# Designing a minibinder for a Sulfurovum zinc finger protein

The target is the TraR/DksA C4-type zinc finger protein from Sulfurovum sp.

Target sequence: MLNTKLEKDRLSIKTKLDKELIQTNAQIEELGSFADVVSPESSLGDVISFDPMNKEEVCQRELKRAYIRKRKLLFMLEHLEDISSFLCNVCGKEIAIERLLLMPKAGRCGDCATAS

Starting binder: QEEEEEEEEEEEEREEQIKTTLQPLAILLRGRRKFVKAARKLIRQLMRAMKSGGEGAEEKAERIIEKIKKIEKLLAKIKSLFAKRLRRLARLLQ

Computed backbone of the complex, before any changes:
């Protein structure tokens, strides 16, 4: 029964990580579409003019954050065999992926961390 | 002390995500306004080209139509990007 629980936890966490990766890759594609809007084709340059300063800064920062997020998610997938780092050391429940992305060394889920 | 620091870091990250999600919305709206204005200019150019009816009018009209189609695609991208960002913002505000 213990092996079955560990495998279910590992599969659950892997499924969540895979979904987060898909969403992160979609975000990176979204930023590519944003770039098309910010810098339209030169063939439209005679009818459209944009201020490049504001758009360049926002796209660059958001893209950097998305790639950092992707790298962290891939690292978590590579280390899923160490399942204890993904489980709360107080209640045994899964630590939210968003919490681990922010604080990789978090040992407690959000509920147990606030209860102390 | 460490628990307060962890909660503060989580709130700061959420606030940063809200800011980065919100900021491009205004850029998208300004871009939409410019694209609509450009489309109106191109429609007027098309009407003039068709009204003149001279040599090359059909070829000129085809080039203008292609530009209008490109603007239509850009407007569709703005609509999609705006909707995605509103949905993301709603999740962050929960």

Nothing here is measured: every structure and every effect on binding is a model's prediction.

## 1. What happens to binding in the E7R mutant?

Prediction: It likely goes up. Glu7, in the binder's first helix, only brushes the target's Thr114, and arginine finds no steady partner, so the contacts do not explain the gain. This mutant becomes the current lead.

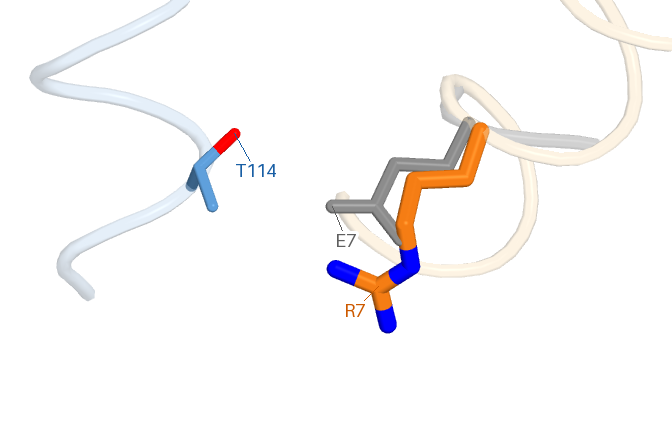
E7R near the target's Thr114, with the old side chain gray, the new one orange and target residues blue. Throughout, dashed lines are the polar contacts of just the one model drawn; the discussion ignores those that don't recur across predictions.

## 2. Which direction does affinity move with E3T + E10K?

Prediction: It stays about level. Both first-helix positions let go of the target, position 3 leaving Ser116 and position 10 leaving Arg99, Leu102 and Met103. Neighbouring salt bridges break too, but a new one from binder Lys34 to target Asp51 may help compensate. The current lead stays.

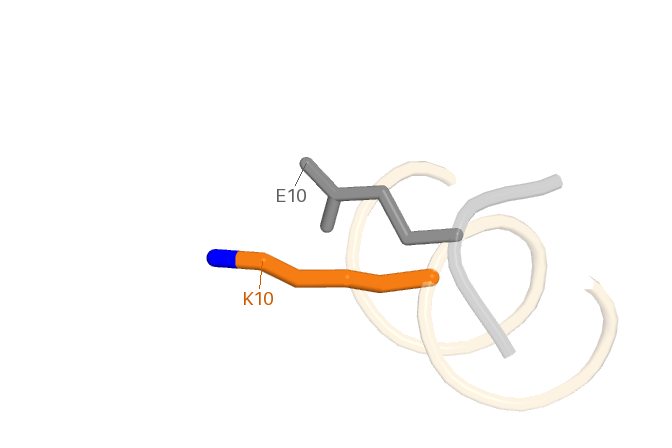
E10K, with the old binder laid onto the new pose and no target residue close enough to draw.

## 3. Should E9V + G31A be avoided?

Prediction: No, it boosts binding. Binder Glu9 rests on the target's Leu102, whereas valine only grazes Leu102 and Met103. Binder Ala31 adds a faint touch on target Val37. These light contacts explain little; shedding a charge beside a greasy patch or steadying the first helix with alanine may help. Both replacements are carried forward.

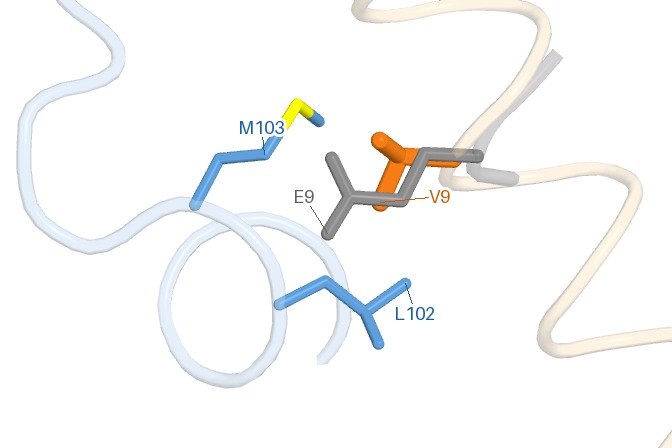
E9V beside the target's Leu102 and Met103.

## 4. What is the expected binding outcome of T20Y + L42S + K77E?

Prediction: Probably much weaker binding, and the model cannot place the binder reliably. In the current lead, Thr20 skims target Glu62, Leu42 sits against target Val47, and second-helix Lys77 pairs with target Asp36. Added bulk, a lost hydrophobic contact or an acid facing an acid could each be responsible. All three are dropped.

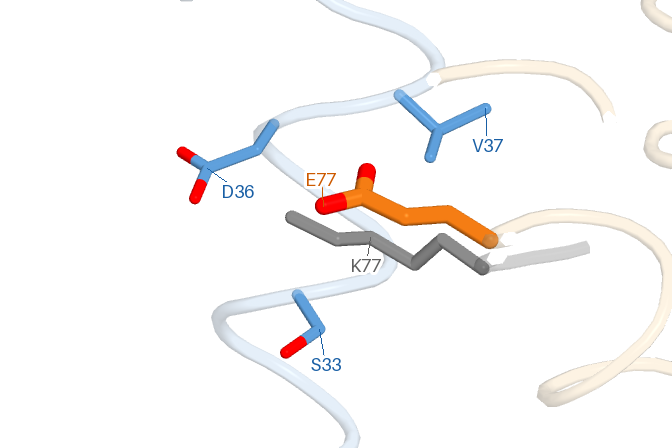
K77E with the target's Ser33, Asp36 and Val37.

## 5. What happens to binding in the A31L + K70R + K77R mutant?

Prediction: It likely falls sharply. The binder shifts, and its Leu31 meets the target's Phe34 and Cys59 instead of Val37. The second-helix arginines lack the lysines' salt bridges to target Glu41 and Asp36, and binder Glu6 leaves target Arg99 and Met103. Leucine may be too large here, though it is not tested alone. The current lead stands.

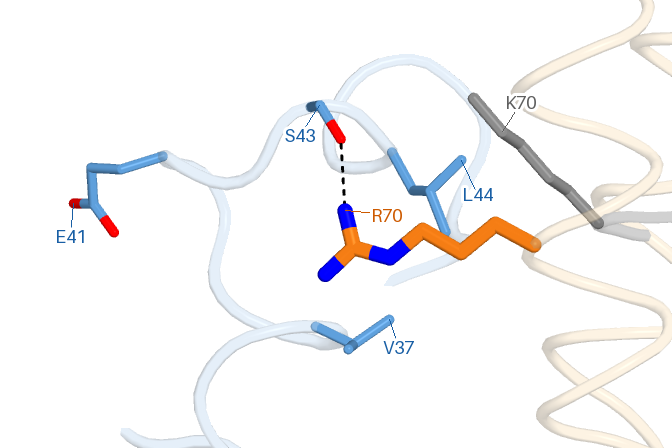
K70R among the target's Val37, Glu41, Ser43 and Leu44.

## 6. Which direction does affinity move with E16R + P24L?

Prediction: Upward. Binder position 16 trades a salt bridge with the target's Arg61 for one with Glu62, despite lying near the like-charged Arg65. Binder Leu24 keeps proline's contact with target Phe34 and adds Val58. Better hydrophobic cover and a more regular helix may outweigh several salt bridges lost elsewhere. The pair joins the current lead.

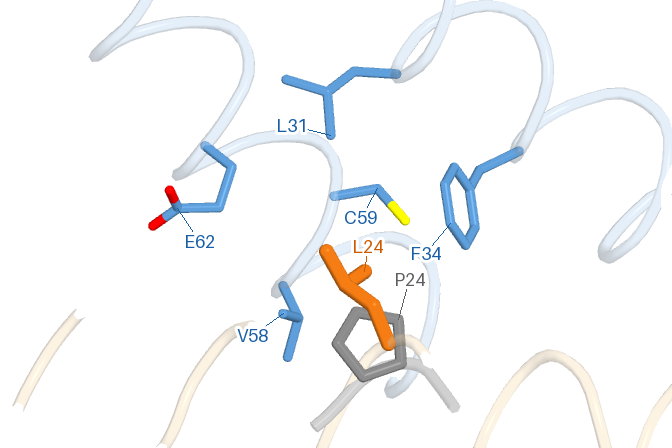
P24L facing the target's Leu31, Phe34 and Val58.

## 7. Should E3P + R30Q + F35Y be avoided?

Prediction: Not necessarily; it is about neutral. Binder Gln30 turns a like-charge encounter with target Lys55 into a hydrogen bond. Binder Tyr35 bonds to the backbone of target Val37 but gives up Pro40, and binder Pro3 loosens the contact with target Ala113. Gains and losses may cancel, and none is kept.

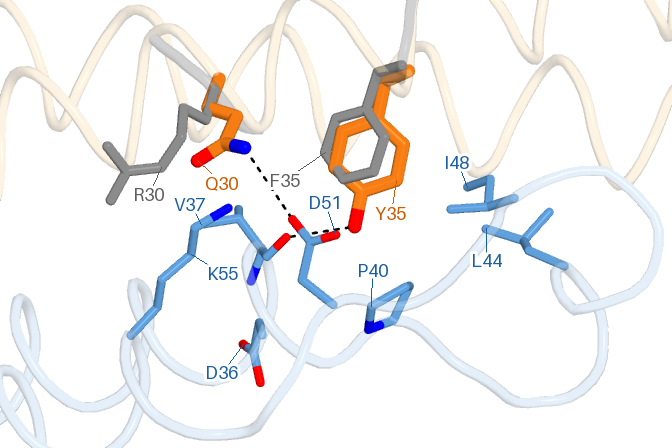
F35Y and R30Q with the target's Val37, Pro40, Ile48 and Lys55.

## 8. What is the expected binding outcome of E2D + K84R?

Prediction: Probably unchanged binding. Both replacements preserve charge. In the binder's second helix, Arg84 pairs with target Glu30 just as lysine does, while Asp2, at the binder's tip, adds only a glancing touch on target Arg108. The current lead remains.

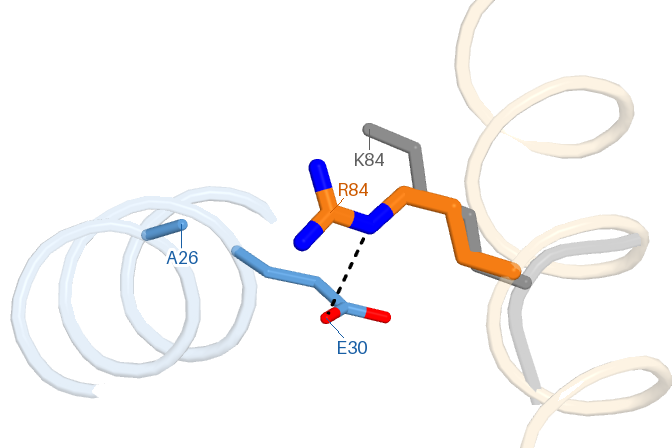
K84R next to the target's Ala26 and Glu30.

## 9. What happens to binding in the E6I + K34I + I78V mutant?

Prediction: It likely stays put. Binder Ile6 exchanges the salt bridge to the target's Arg99 for nonpolar contact with Arg99, Met103 and Ala106. Binder Ile34 settles on the target's Ile48 and Phe50, and the smaller Val78 still reaches target Val37. Extra hydrophobic contact brings no clear benefit, and the mutant is set aside.

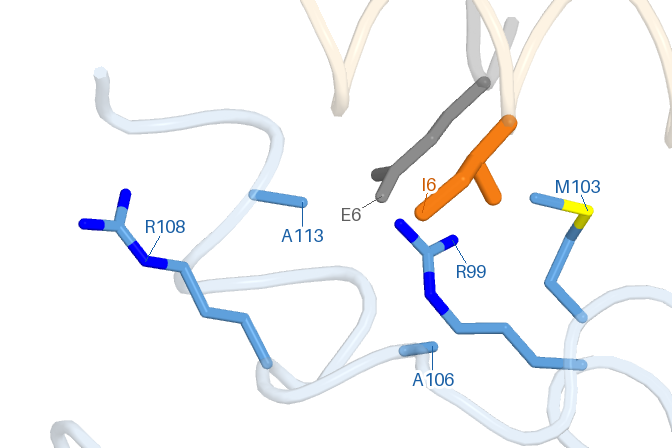
E6I near the target's Arg99, Met103 and Ala106.

## 10. Which direction does affinity move with E3A + E10M + R85F?

Prediction: Upward. Binder Met10 gives up a salt bridge to the target's Arg99 but lies across Arg99, Leu102 and Met103, a patch suited to a flexible, greasy chain. Binder Phe85 loses the pairing with target Glu30 and stays against Phe34, while binder Ala3 scarcely reaches the target. Better nonpolar fit is a plausible cause, and all three are carried forward.

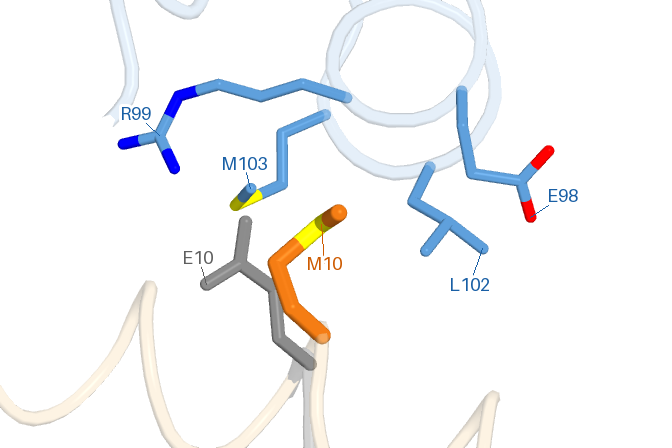
E10M against the target's Arg99, Leu102 and Met103.

## 11. Should F35Y + K70R + L74A be avoided?

Prediction: No, binding improves. Binder Tyr35 again hydrogen-bonds to the backbone of target Val37, and binder Arg70 retains lysine's links to target Glu41 and Ser43. Alanine at binder position 74 replaces a leucine that only skirts the same region. Since F35Y and K70R appear earlier without a gain, context seems to matter; perhaps alanine makes room for them. This becomes the current lead.

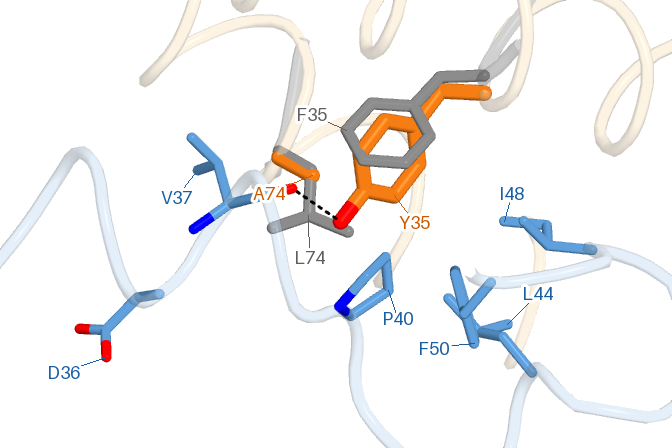
F35Y and L74A around the target's Val37, Pro40, Leu44 and Ile48.

## 12. What is the expected binding outcome of E6W + T20H + R88Y?

Prediction: Probably diminished binding. Binder Trp6 forfeits salt bridges to the target's Arg99 and Arg108 and spreads over Leu102 and Met103, apparently displacing binder Val9 and Met10 from Met103. Binder His20 gains a hydrogen bond to target Glu62, while Tyr88 finds no lasting partner. The mutant is discarded.

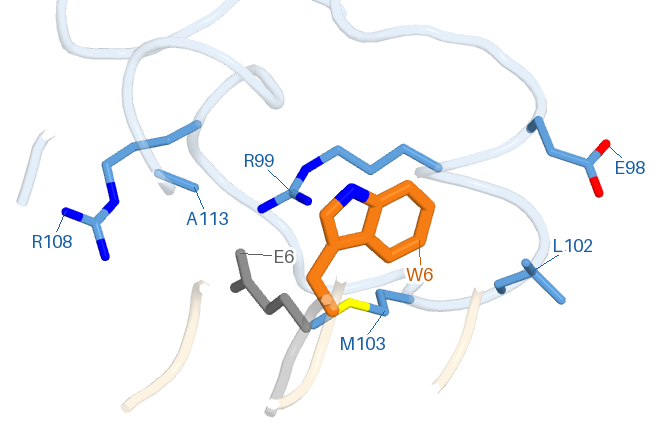
E6W with the target's Arg99, Leu102, Met103 and Arg108.

## 13. What happens to binding in the E2D + E6Q mutant?

Prediction: It likely holds steady. Binder Gln6 hydrogen-bonds to the target's Arg99 and still lies on Met103, suggesting that a negative charge is dispensable here. Binder position 2 loses only a faint touch on target Arg108. The current lead is unchanged.

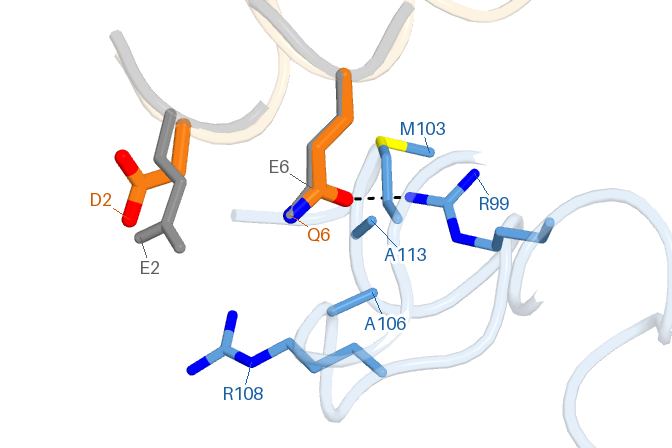
E6Q and E2D near the target's Arg99, Met103 and Arg108.

## 14. Which direction does affinity move with E6D + V9W + L81W?

Prediction: Steeply downward. The shorter binder Asp6 misses the target's Arg99, Arg108 and Met103. Binder Trp9 occupies target Arg99 and Leu102, and Met10 loses its whole patch, which suggests crowding. Second-helix Trp81 touches the same target residues as leucine (Glu30, Ser33 and Phe34), though its bulk could also contribute. None is kept.

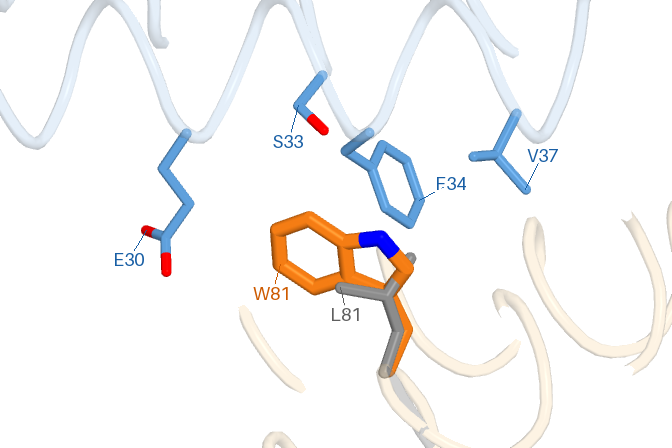
L81W by the target's Glu30, Ser33 and Phe34, with the old binder laid onto the new pose.

## 15. Should E2D + E6R + R16Q be avoided?

Prediction: Yes, binding drops. Binder Arg6 still touches the target's Met103 but cannot pair with Arg99 or Arg108, and binder Gln16 loses the salt bridge to target Glu62. Asp2 has no steady contact and appears in two neutral mutants, so the other replacements are likelier causes. The current lead holds.

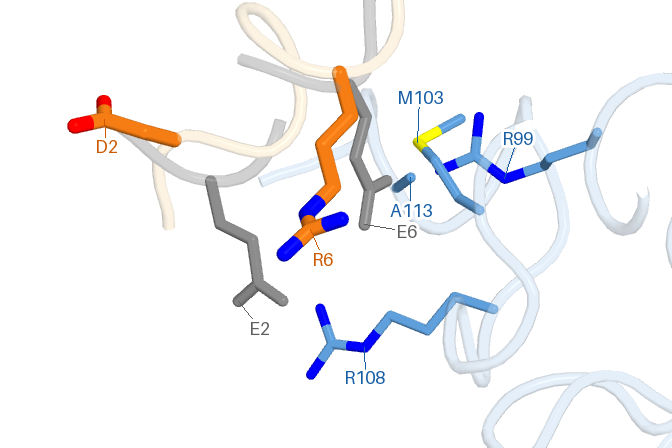
E6R and E2D with the target's Arg99, Met103 and Arg108.

## 16. What is the expected binding outcome of K34Q + K77S?

Prediction: Probably little change. Binder Gln34 leaves the target's Asp51 and Ser49 backbone to rest on Phe50. Binder Ser77 gives up the salt bridge to target Asp36, and the Arg70 bridge to target Glu41 also disappears. These charge pairs seem to add little overall. Neither replacement is adopted.

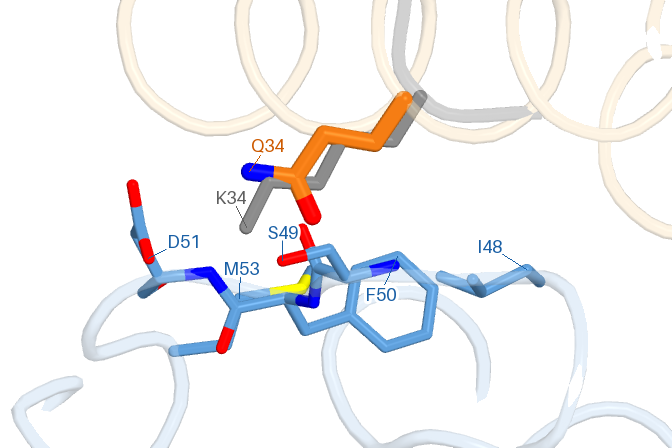
K34Q beside the target's Ser49, Phe50 and Asp51.

## What does this target want from a binder?

The best design is mutant 11, predicted to bind far better than the starting binder: QEAEEEREVMEEERERQIKTTLQLLAILLRARRKYVKAARKLIRQLMRAMKSGGEGAEEKAERIIEKIKRIEKALAKIKSLFAKFLRRLARLLQ

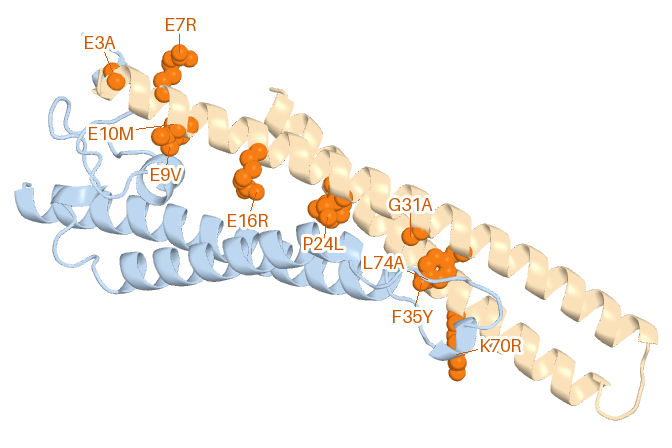
The final complex, with the target pale blue, the binder pale orange and side chains that differ from the start as orange spheres.

The predictions favor well-fitted nonpolar side chains on three parts of the target, although most replacements come in groups and share the credit. The target's Phe34 takes binder Leu24, Ile27, Leu28, Leu81 and Phe85. The target stretch from Val37 to Ile48 takes binder Tyr35, Ala38, Leu42, Ile71 and Ile78, with small alanines nearby at 31 and 74. The target's Leu102 and Met103 patch suits binder Val9 and Met10.

Around these, the modelled interface pairs binder Glu6 with target Arg99 and Arg108, and binder Arg16, Lys67 and Arg70 with target Glu62, Asp46 and Glu41. Charge looks negotiable at binder positions 6, 34 and 77, where some uncharged side chains are tolerated. Arginine at binder position 7 is favored for reasons the contacts do not reveal.

Features of the mutants predicted to bind worse are best avoided: tryptophan crowding binder positions 6 or 9, a short acid or an arginine at 6, bulk at 20 or 31, serine in place of Leu42, and an acid at 77 facing the target's Asp36.